Engineer: The target is a bacterial MmcQ-like protein, with this sequence: MDFLSTQKYILNKHQAKEMFPSGPDMAVYKVCHKMFATLTAEGGVPRVSLKCDPDLALQLREQYPAVRPGFQMNKKHWNTIILDGSVPSAQIQRMIDHSYQLIVDNLPTADRDRLLAAKP

The starting minibinder is: MSEEEEEEEEDERERREARRQNRYWIRKLARKFLKAAEAGDEKKARKYARKIKLFIIRTRDPELYRFAVEFLEREDPRKAEVFKKIVKEV

Here is the predicted structure of the unmutated complex.
């Protein structure tokens, strides 16, 4: 997946919002004010960082050389994927879904209920 | 103020912050464009014009193009025309 297709998939998550707090080359994605993804354009090859279950994160790093410990994030709970084509698009999409769901599942109950009630 | 009204206000504040961040980056890149163009460094000027265009595309916000042009026109109208030409080519 390239930058724009990855961005589109991330923004299709319910109530996802995009910001550029650190520079025009690094997008940050939040749901209910909590970050679930970052996407960089710097250096020619895009990179996406996603929250992940710690055991699954280690498994994915062993399976895919392009999956690395989270860049500038908690390395136990975050992976960075180099979008060089070696990780299948379907796998990247599952990792985005997983990160989003982890953040939603840990929201305060009122925020999660409000999010779920705000159907499109 | 109800919880729903507080969340709506926080969402609006976050959206305003995001717009403010986007405009900040546009101004910063535009100043780099102007500096390069003033120095006659066409390659660097084209680099920053392209960075502005790509950022506008990434944000999916056509209002940022208008903001960039308006900012450049206030700073140097002739260089604003150069910017618009470069963006149309690329």
């Amino acid at each position: 997946m390239d930058f724009l297709s990855t961005q589109k998939y991330i923004l299709n998550k319910h109530q996802a919002k995009e910001m550029f707090p650190s520079g025009p080359d690094m997008a940050v994605y939040k749901v209910c004010h909590k970050m679930f993804a970052t996407l960089t354009a710097e250096g020619g090859v895009p990179r996406v960082s996603l929250k992940c279950d710690p055991d699954l994160a280690l498994q994915l790093r062993e399976q895919y050389p392009a999956v690395r410990p989270g860049f500038q994030m908690n390395k136990k709970h975050w992976n960075t994927i180099i979008l060089d084509g070696s990780v299948p698009s379907a796998q990247i999409q599952r990792m985005i879904d997983h990160s989003y769901q982890l953040i939603v599942d840990n929201l305060p109950t009122a925020d999660r209920d409000r999010l779920l009630a705000a159907k499109p | 103020m109800s919880e729903e009204e507080e969340e709506e206000e926080e969402d609006e504040r976050e959206r305003r912050e995001a717009r403010r961040q986007n405009r900040y980056w546009i101004r910063k890149l535009a100043r780099k464009f102007l500096k390069a163009a003033e120095a006659g460094d066409e390659k660097k000027a084209r680099k920053y014009a392209r960075k502005i265009k790509l950022f506008i595309i990434r944000t999916r916000d056509p209002e940022l193009y208008r903001f960039a042009v308006e900012f450049l026109e206030r700073e140097d109208p002739r260089k604003a025309e150069v910017f618009k030409k470069i963006v149309k080519e690329v």

Analyst: Every structure and binding effect here is predicted in silico, not measured.

Engineer: The first round changes the binder by p.Arg20Glu, p.Tyr65Phe, p.Arg74Lys and p.Val87Ile. What happens?

Analyst: The predicted effect is neutral, so the starting design remains the incumbent. These positions, in helices 1, 3 and 4, make no lasting contact with the target before or after, which probably explains why even a charge reversal is tolerated.

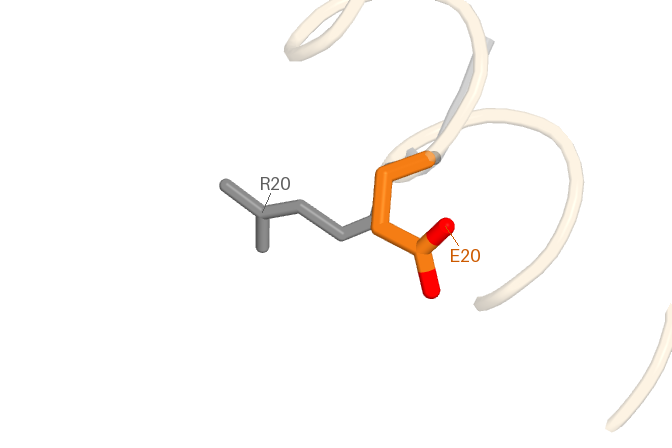
The change p.Arg20Glu, with no target residue near enough to draw; close-ups show old side chains in gray, new ones in orange and target residues in blue. In every panel, a dashed line is a polar contact in that particular model; a bond that most other predictions lack is treated as absent in the text.

Engineer: What about p.Phe55Leu with p.Ile86Leu?

Analyst: The pair is predicted to impair binding severely, leaving no reliable bound structure. In the incumbent, Phe55 on helix 2 rests against target Phe20 and Pro24, while Ile86 on helix 4 has no stable partner. Losing an aromatic ring from that hydrophobic patch is the likelier cause, though the changes aren't separated.

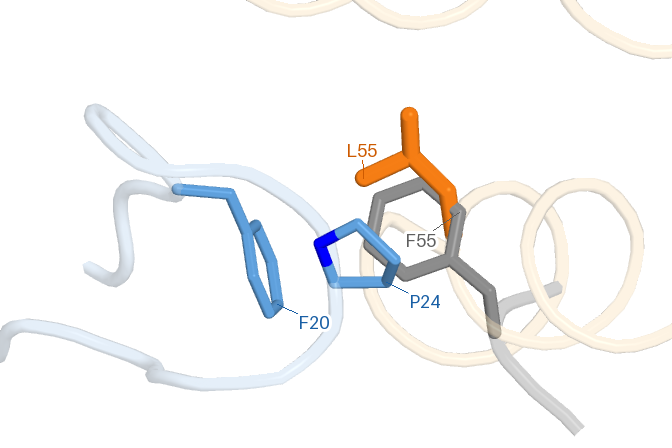
The change p.Phe55Leu beside target Phe20 and Pro24.

Engineer: And p.Glu3Ile with p.Glu14Met, both in helix 1?

Analyst: That variant underperforms in silico, and its placement becomes uncertain. Binder Glu3 only grazes target Arg114, but Glu14 lies against target Met19 and His33 and hydrogen-bonds to the histidine. Methionine can offer bulk there, but hardly a carboxylate's hydrogen bond.

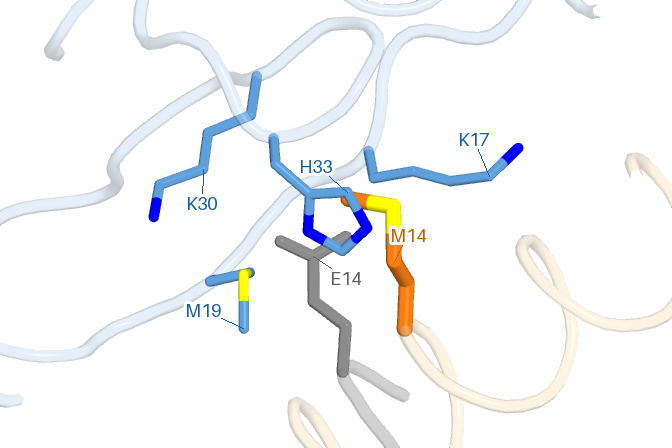
The change p.Glu14Met near target Lys17, Met19, Lys30 and His33.

Engineer: How does p.Glu14Leu do alone?

Analyst: It scores below the incumbent, again without a dependable bound model. This isolates position 14. With both hydrophobic replacements faring poorly, I infer that glutamate's polar contact with target His33 is worth more than added nonpolar surface beside Met19.

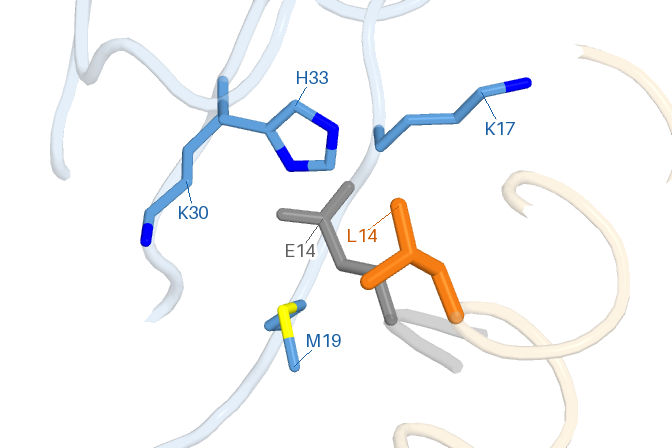
The change p.Glu14Leu near target Lys17, Met19, Lys30 and His33.

Engineer: Next come p.Phe55Leu, p.Arg58Ile, p.Thr59Gln and p.Arg60Lys, in helix 2 and the following loop.

Analyst: The predicted effect is strongly negative, with no trustworthy docking. Besides the Phe55 ring, this disturbs binder Thr59, which touches target Phe20, and Arg58, which leans on target Phe3, forms a salt bridge with Asp25 and makes a backbone hydrogen bond to Gln7. Binder Arg60 only brushes the target. Too much changes at once to assign blame.

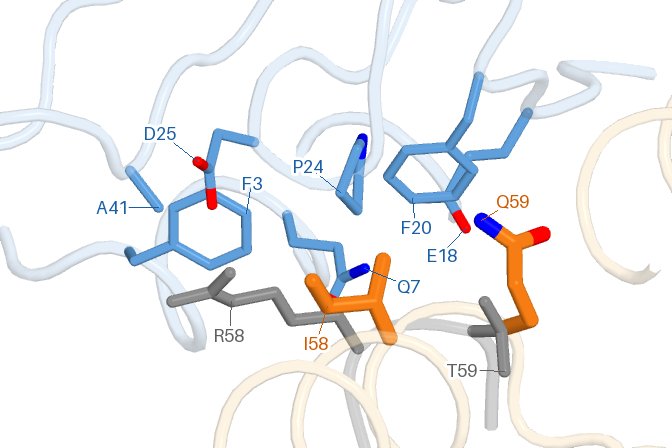
The changes p.Arg58Ile and p.Thr59Gln, overlaid on the incumbent's pose near target Phe3, Gln7, Phe20 and Asp25.

Engineer: What does p.Arg60Tyr do by itself?

Analyst: It scores far below the incumbent, and no convincing complex emerges. The loop arginine only skims target Leu4, Gln7, Lys8 and Leu11, so such light contacts don't explain so large a drop.

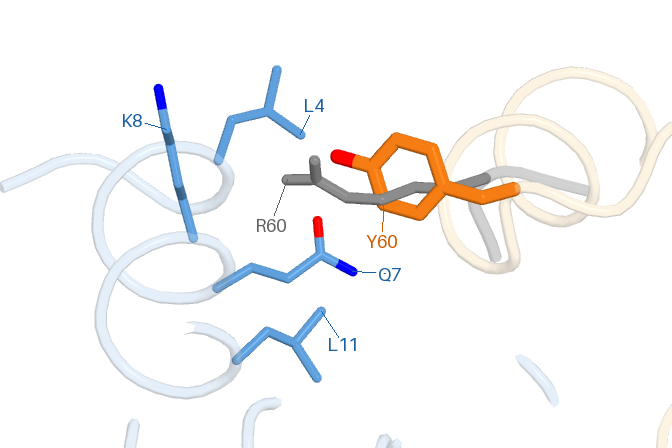
The change p.Arg60Tyr near target Leu4, Gln7, Lys8 and Leu11.

Engineer: Consider p.Glu10Gly, p.Glu14Ala, p.Gln21Leu and p.Phe55Met together.

Analyst: They are predicted to impair binding heavily, and the binder finds no settled position. Its Glu10 and Glu14 both meet target His33. Its Gln21 sits against target Phe20 and Pro21 and hydrogen-bonds to the Phe20 backbone, which a leucine side chain cannot do. The Phe55 ring goes too, and glycine tends to destabilize helices. Any of these could contribute.

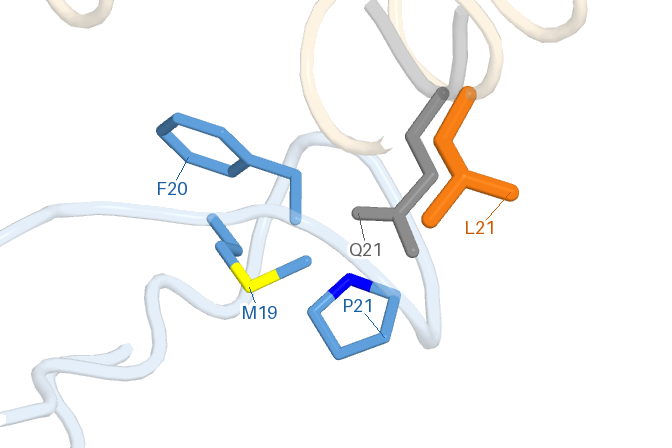
The change p.Gln21Leu, overlaid on the incumbent's pose beside target Met19, Phe20 and Pro21.

Engineer: What about p.Arg58Ile on its own?

Analyst: It outperforms the incumbent in silico and takes its place. Binder Ile58 gives up the salt bridge to target Asp25, but keeps the Phe3 contact and the backbone hydrogen bond to Gln7, and now also touches Phe20. A branched hydrocarbon between those aromatic rings apparently outweighs the ion pair. This suggests the earlier helix 2 combination suffered from its other changes.

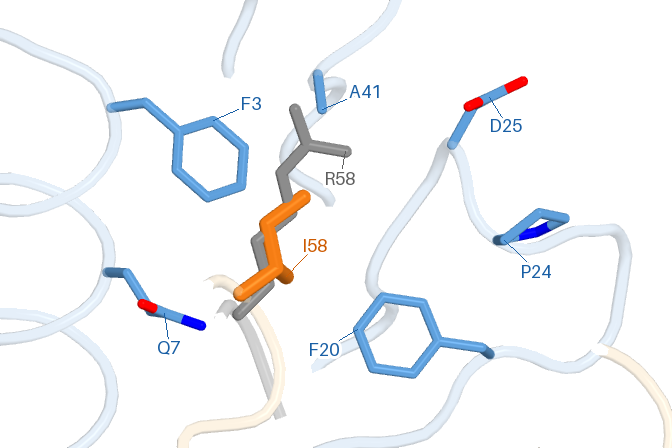
The change p.Arg58Ile among target Phe3, Gln7, Phe20 and Asp25.

Engineer: With Ile58 in place, how does p.Arg60Tyr fare?

Analyst: The predicted effect is sharply negative, with no credible bound arrangement. In this incumbent, binder Arg60 hydrogen-bonds to target Gln7. Losing that might matter, but the same change also did badly when arginine lacked the bond, so it cannot be the whole explanation.

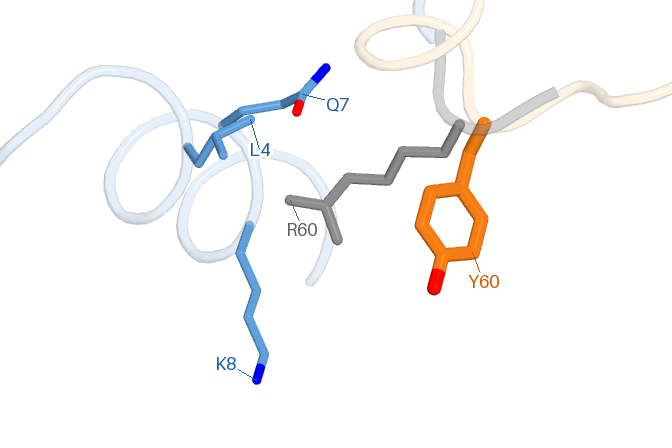
The change p.Arg60Tyr near target Leu4, Gln7 and Lys8.

Engineer: This round combines p.Glu7Asp, p.Glu10Asp, p.Glu17Leu and p.Thr59Pro.

Analyst: It underperforms badly in silico, and the binding mode is unresolved. Binder Glu7 and Glu10 both reach target His33, and aspartate keeps their charge on a shorter arm. Binder Glu17 has no persistent contact in this incumbent. Proline could distort the end of helix 2, where Thr59 meets target Phe20. These explanations can't be told apart.

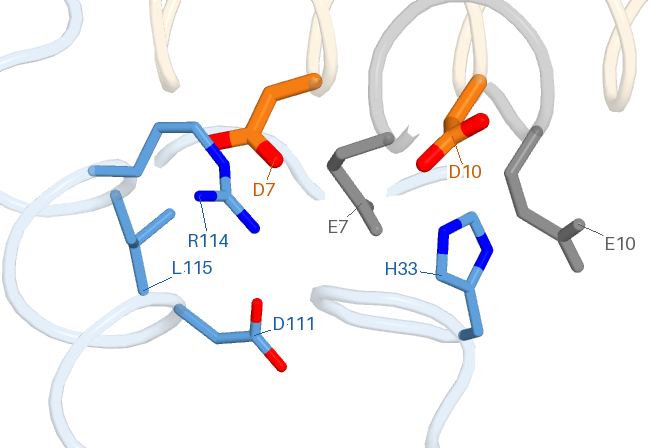
The changes p.Glu7Asp and p.Glu10Asp, overlaid on the incumbent's pose near target His33, Asp111, Arg114 and Leu115.

Engineer: And p.Glu7Ala with p.Glu17Leu?

Analyst: This pair is predicted to improve binding, and both changes carry forward. Binder Ala7 loses the hydrogen bond to target His33 but still touches Arg114, and it removes a negative charge near target Asp111. Binder Leu17 settles against target Met19, a good hydrophobic match, and Gln21 regains contact with target Phe20. Less repulsion, better packing or both may be responsible.

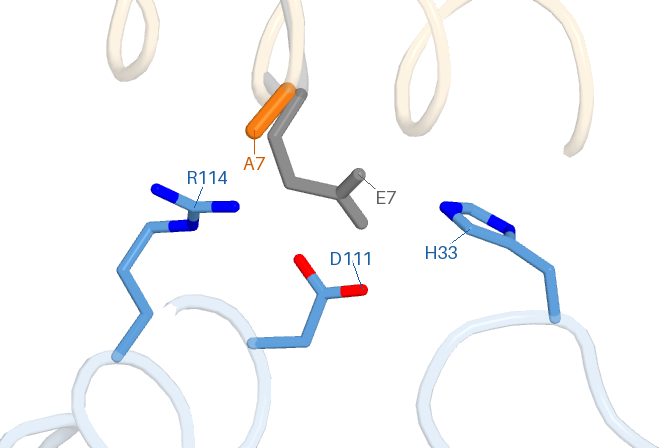
The change p.Glu7Ala near target His33, Asp111 and Arg114.

Engineer: Now take p.Glu10Asn, p.Leu17Ile, p.Gln21Met and p.Thr59Ala.

Analyst: The result scores far below the incumbent and can't be placed reliably on the target. Each replaced residue has a target partner: Glu10 has His33, Leu17 has Met19, Gln21 has Phe20 and Pro21, and Thr59 has Phe20. Shortening or reshaping them all at once plausibly spoils the fit, with no single culprit identifiable.

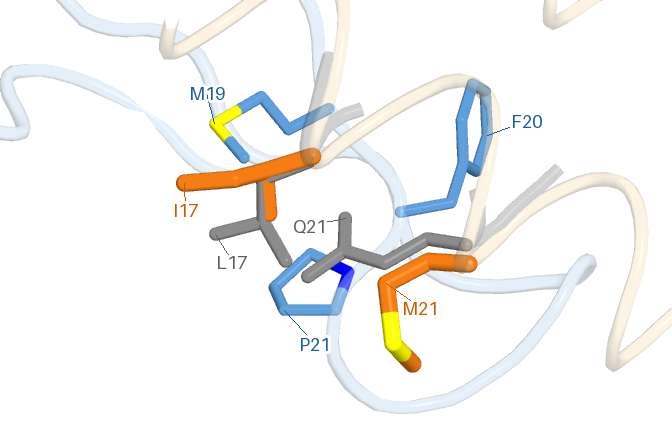
The changes p.Gln21Met and p.Leu17Ile, overlaid on the incumbent's pose beside target Met19, Phe20 and Pro21.

Engineer: What follows from p.Leu17Arg and p.Ile26Leu?

Analyst: A large negative effect is predicted. Binder Arg17 doesn't hold the contact leucine had with target Met19, and Gln21 slips off target Phe20. Position 26, also in helix 1, stays clear of the target either way. That points toward a nonpolar preference at 17, although an effect of Leu26 on the fold can't be excluded.

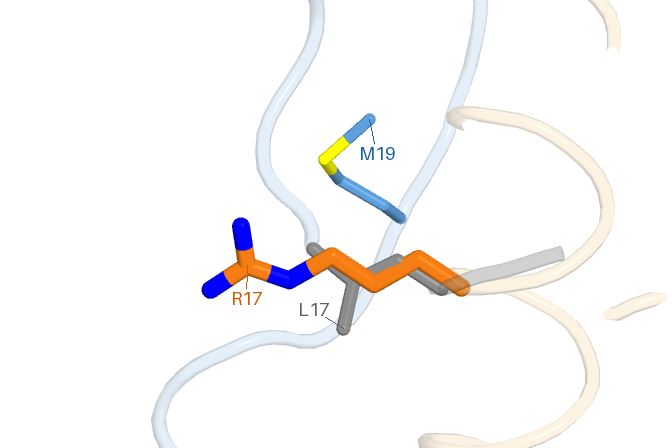
The change p.Leu17Arg beside target Met19.

Engineer: How about p.Ala18Ser, p.Tyr48Leu, p.Leu54Phe and p.Arg60Tyr?

Analyst: This set scores above the incumbent and replaces it. Binder Ser18 keeps alanine's contact with target Met19, and position 48 remains off the interface. On helix 2, Phe54 reaches target Phe3, which leucine didn't, pairing ring with ring. Binder Arg60 had by now formed a salt bridge with target Glu18; Tyr60 instead lies against Gln7 and Leu11 and hydrogen-bonds to Gln7. Binder Lys51 gains a salt bridge to target Asp25, while Gln21 loses its Phe20 contact.

Tyrosine at 60 did very poorly as a lone change in earlier designs, so its value seems to depend on context. Perhaps Phe54 helps seat that end of the binder, but no change here is isolated.

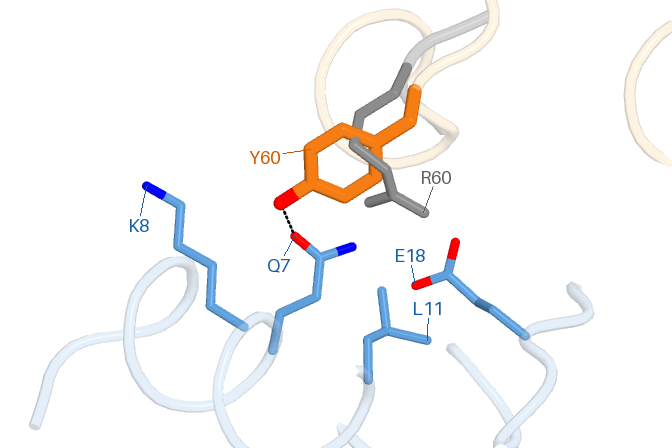
The change p.Arg60Tyr near target Gln7, Lys8, Leu11 and Glu18.

Engineer: From there, what do p.Ser18Asp, p.Asn22Glu, p.Lys51Arg and p.Phe55Leu give?

Analyst: They are predicted to impair binding greatly, and no clear complex forms in the model. Acidic groups replace binder Ser18, next to target Met19, and Asn22, which just grazes target Phe20; both are awkward neighbours for a charge. Arginine could in principle keep Lys51's bridge to target Asp25. The loss of binder Phe55 is again a suspect.

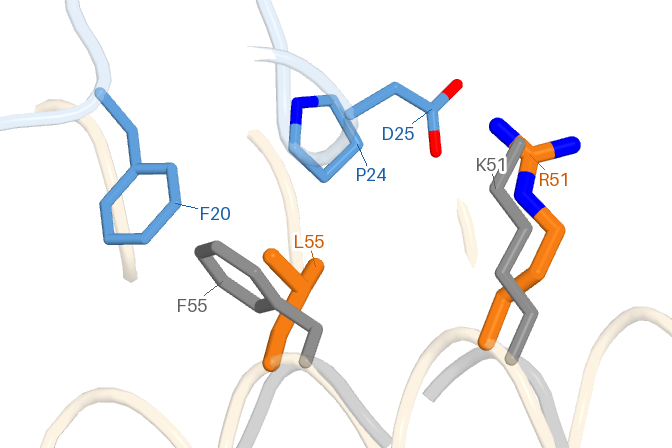
The changes p.Phe55Leu and p.Lys51Arg, overlaid on the incumbent's pose near target Phe20, Pro24 and Asp25.

Engineer: And p.Ala7Glu, p.Ser18Glu, p.Phe55Leu and p.Tyr60Arg?

Analyst: That variant falls far short of the incumbent in silico, with its placement in doubt. It restores the acid near target Asp111, puts another beside target Met19, and removes the rings that meet target Phe20 and Pro24 from position 55 and Gln7 and Leu11 from position 60. Their separate costs are unknown.

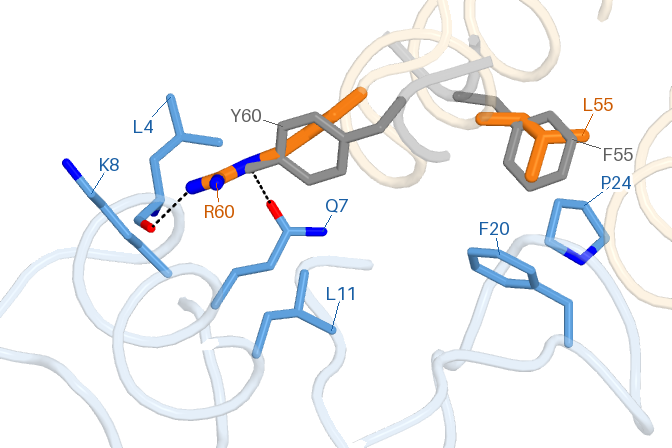
The changes p.Tyr60Arg and p.Phe55Leu near target Gln7, Leu11, Phe20 and Pro24.

Engineer: Which design comes out best overall?

Analyst: The one carrying p.Glu7Ala, p.Glu17Leu, p.Ala18Ser, p.Tyr48Leu, p.Leu54Phe, p.Arg58Ile and p.Arg60Tyr. It scores far above the start, with a confidently predicted interface. Its sequence is: MSEEEEAEEEDERERRLSRRQNRYWIRKLARKFLKAAEAGDEKKARKLARKIKFFIIITYDPELYRFAVEFLEREDPRKAEVFKKIVKEV

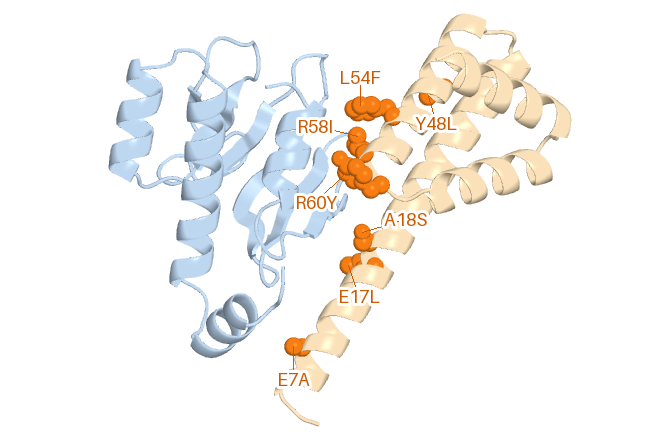
The final complex, with the target in pale blue, the binder in pale orange and side chains that differ from the start as orange spheres.

Engineer: So what does this target want from a binder?

Analyst: The predictions favor hydrophobic cover over target Phe3, Phe20 and Pro24, supplied by binder Phe54, Phe55 and Ile58, with Thr59 alongside. Isoleucine at 58 is the only gain shown by a lone change. Every variant replacing Phe55 fares much worse, though always with other changes present. Binder Trp25 and Leu29, never varied, also cover the target loop around Pro24, with Trp25 hydrogen-bonding to the Phe20 backbone and Gln21 touching Pro21.

Along helix 1, the models favor leucine at 17 and a small, uncharged residue at 18 against target Met19. Target His33 suits polar partners: binder Glu14 and Asp11 hydrogen-bond to it, with Glu10 beside them. Alanine at 7 avoids an acid near target Asp111. At the edges, binder Lys51 pairs with target Asp25, and Tyr60 fits against target Gln7 and Leu11, but is favored only in the final combination.

The predictions argue against hydrophobic replacements for Glu14 and, less directly, against charges at 17 or 18, losing the ring at 55, and reshaping several contact residues at once.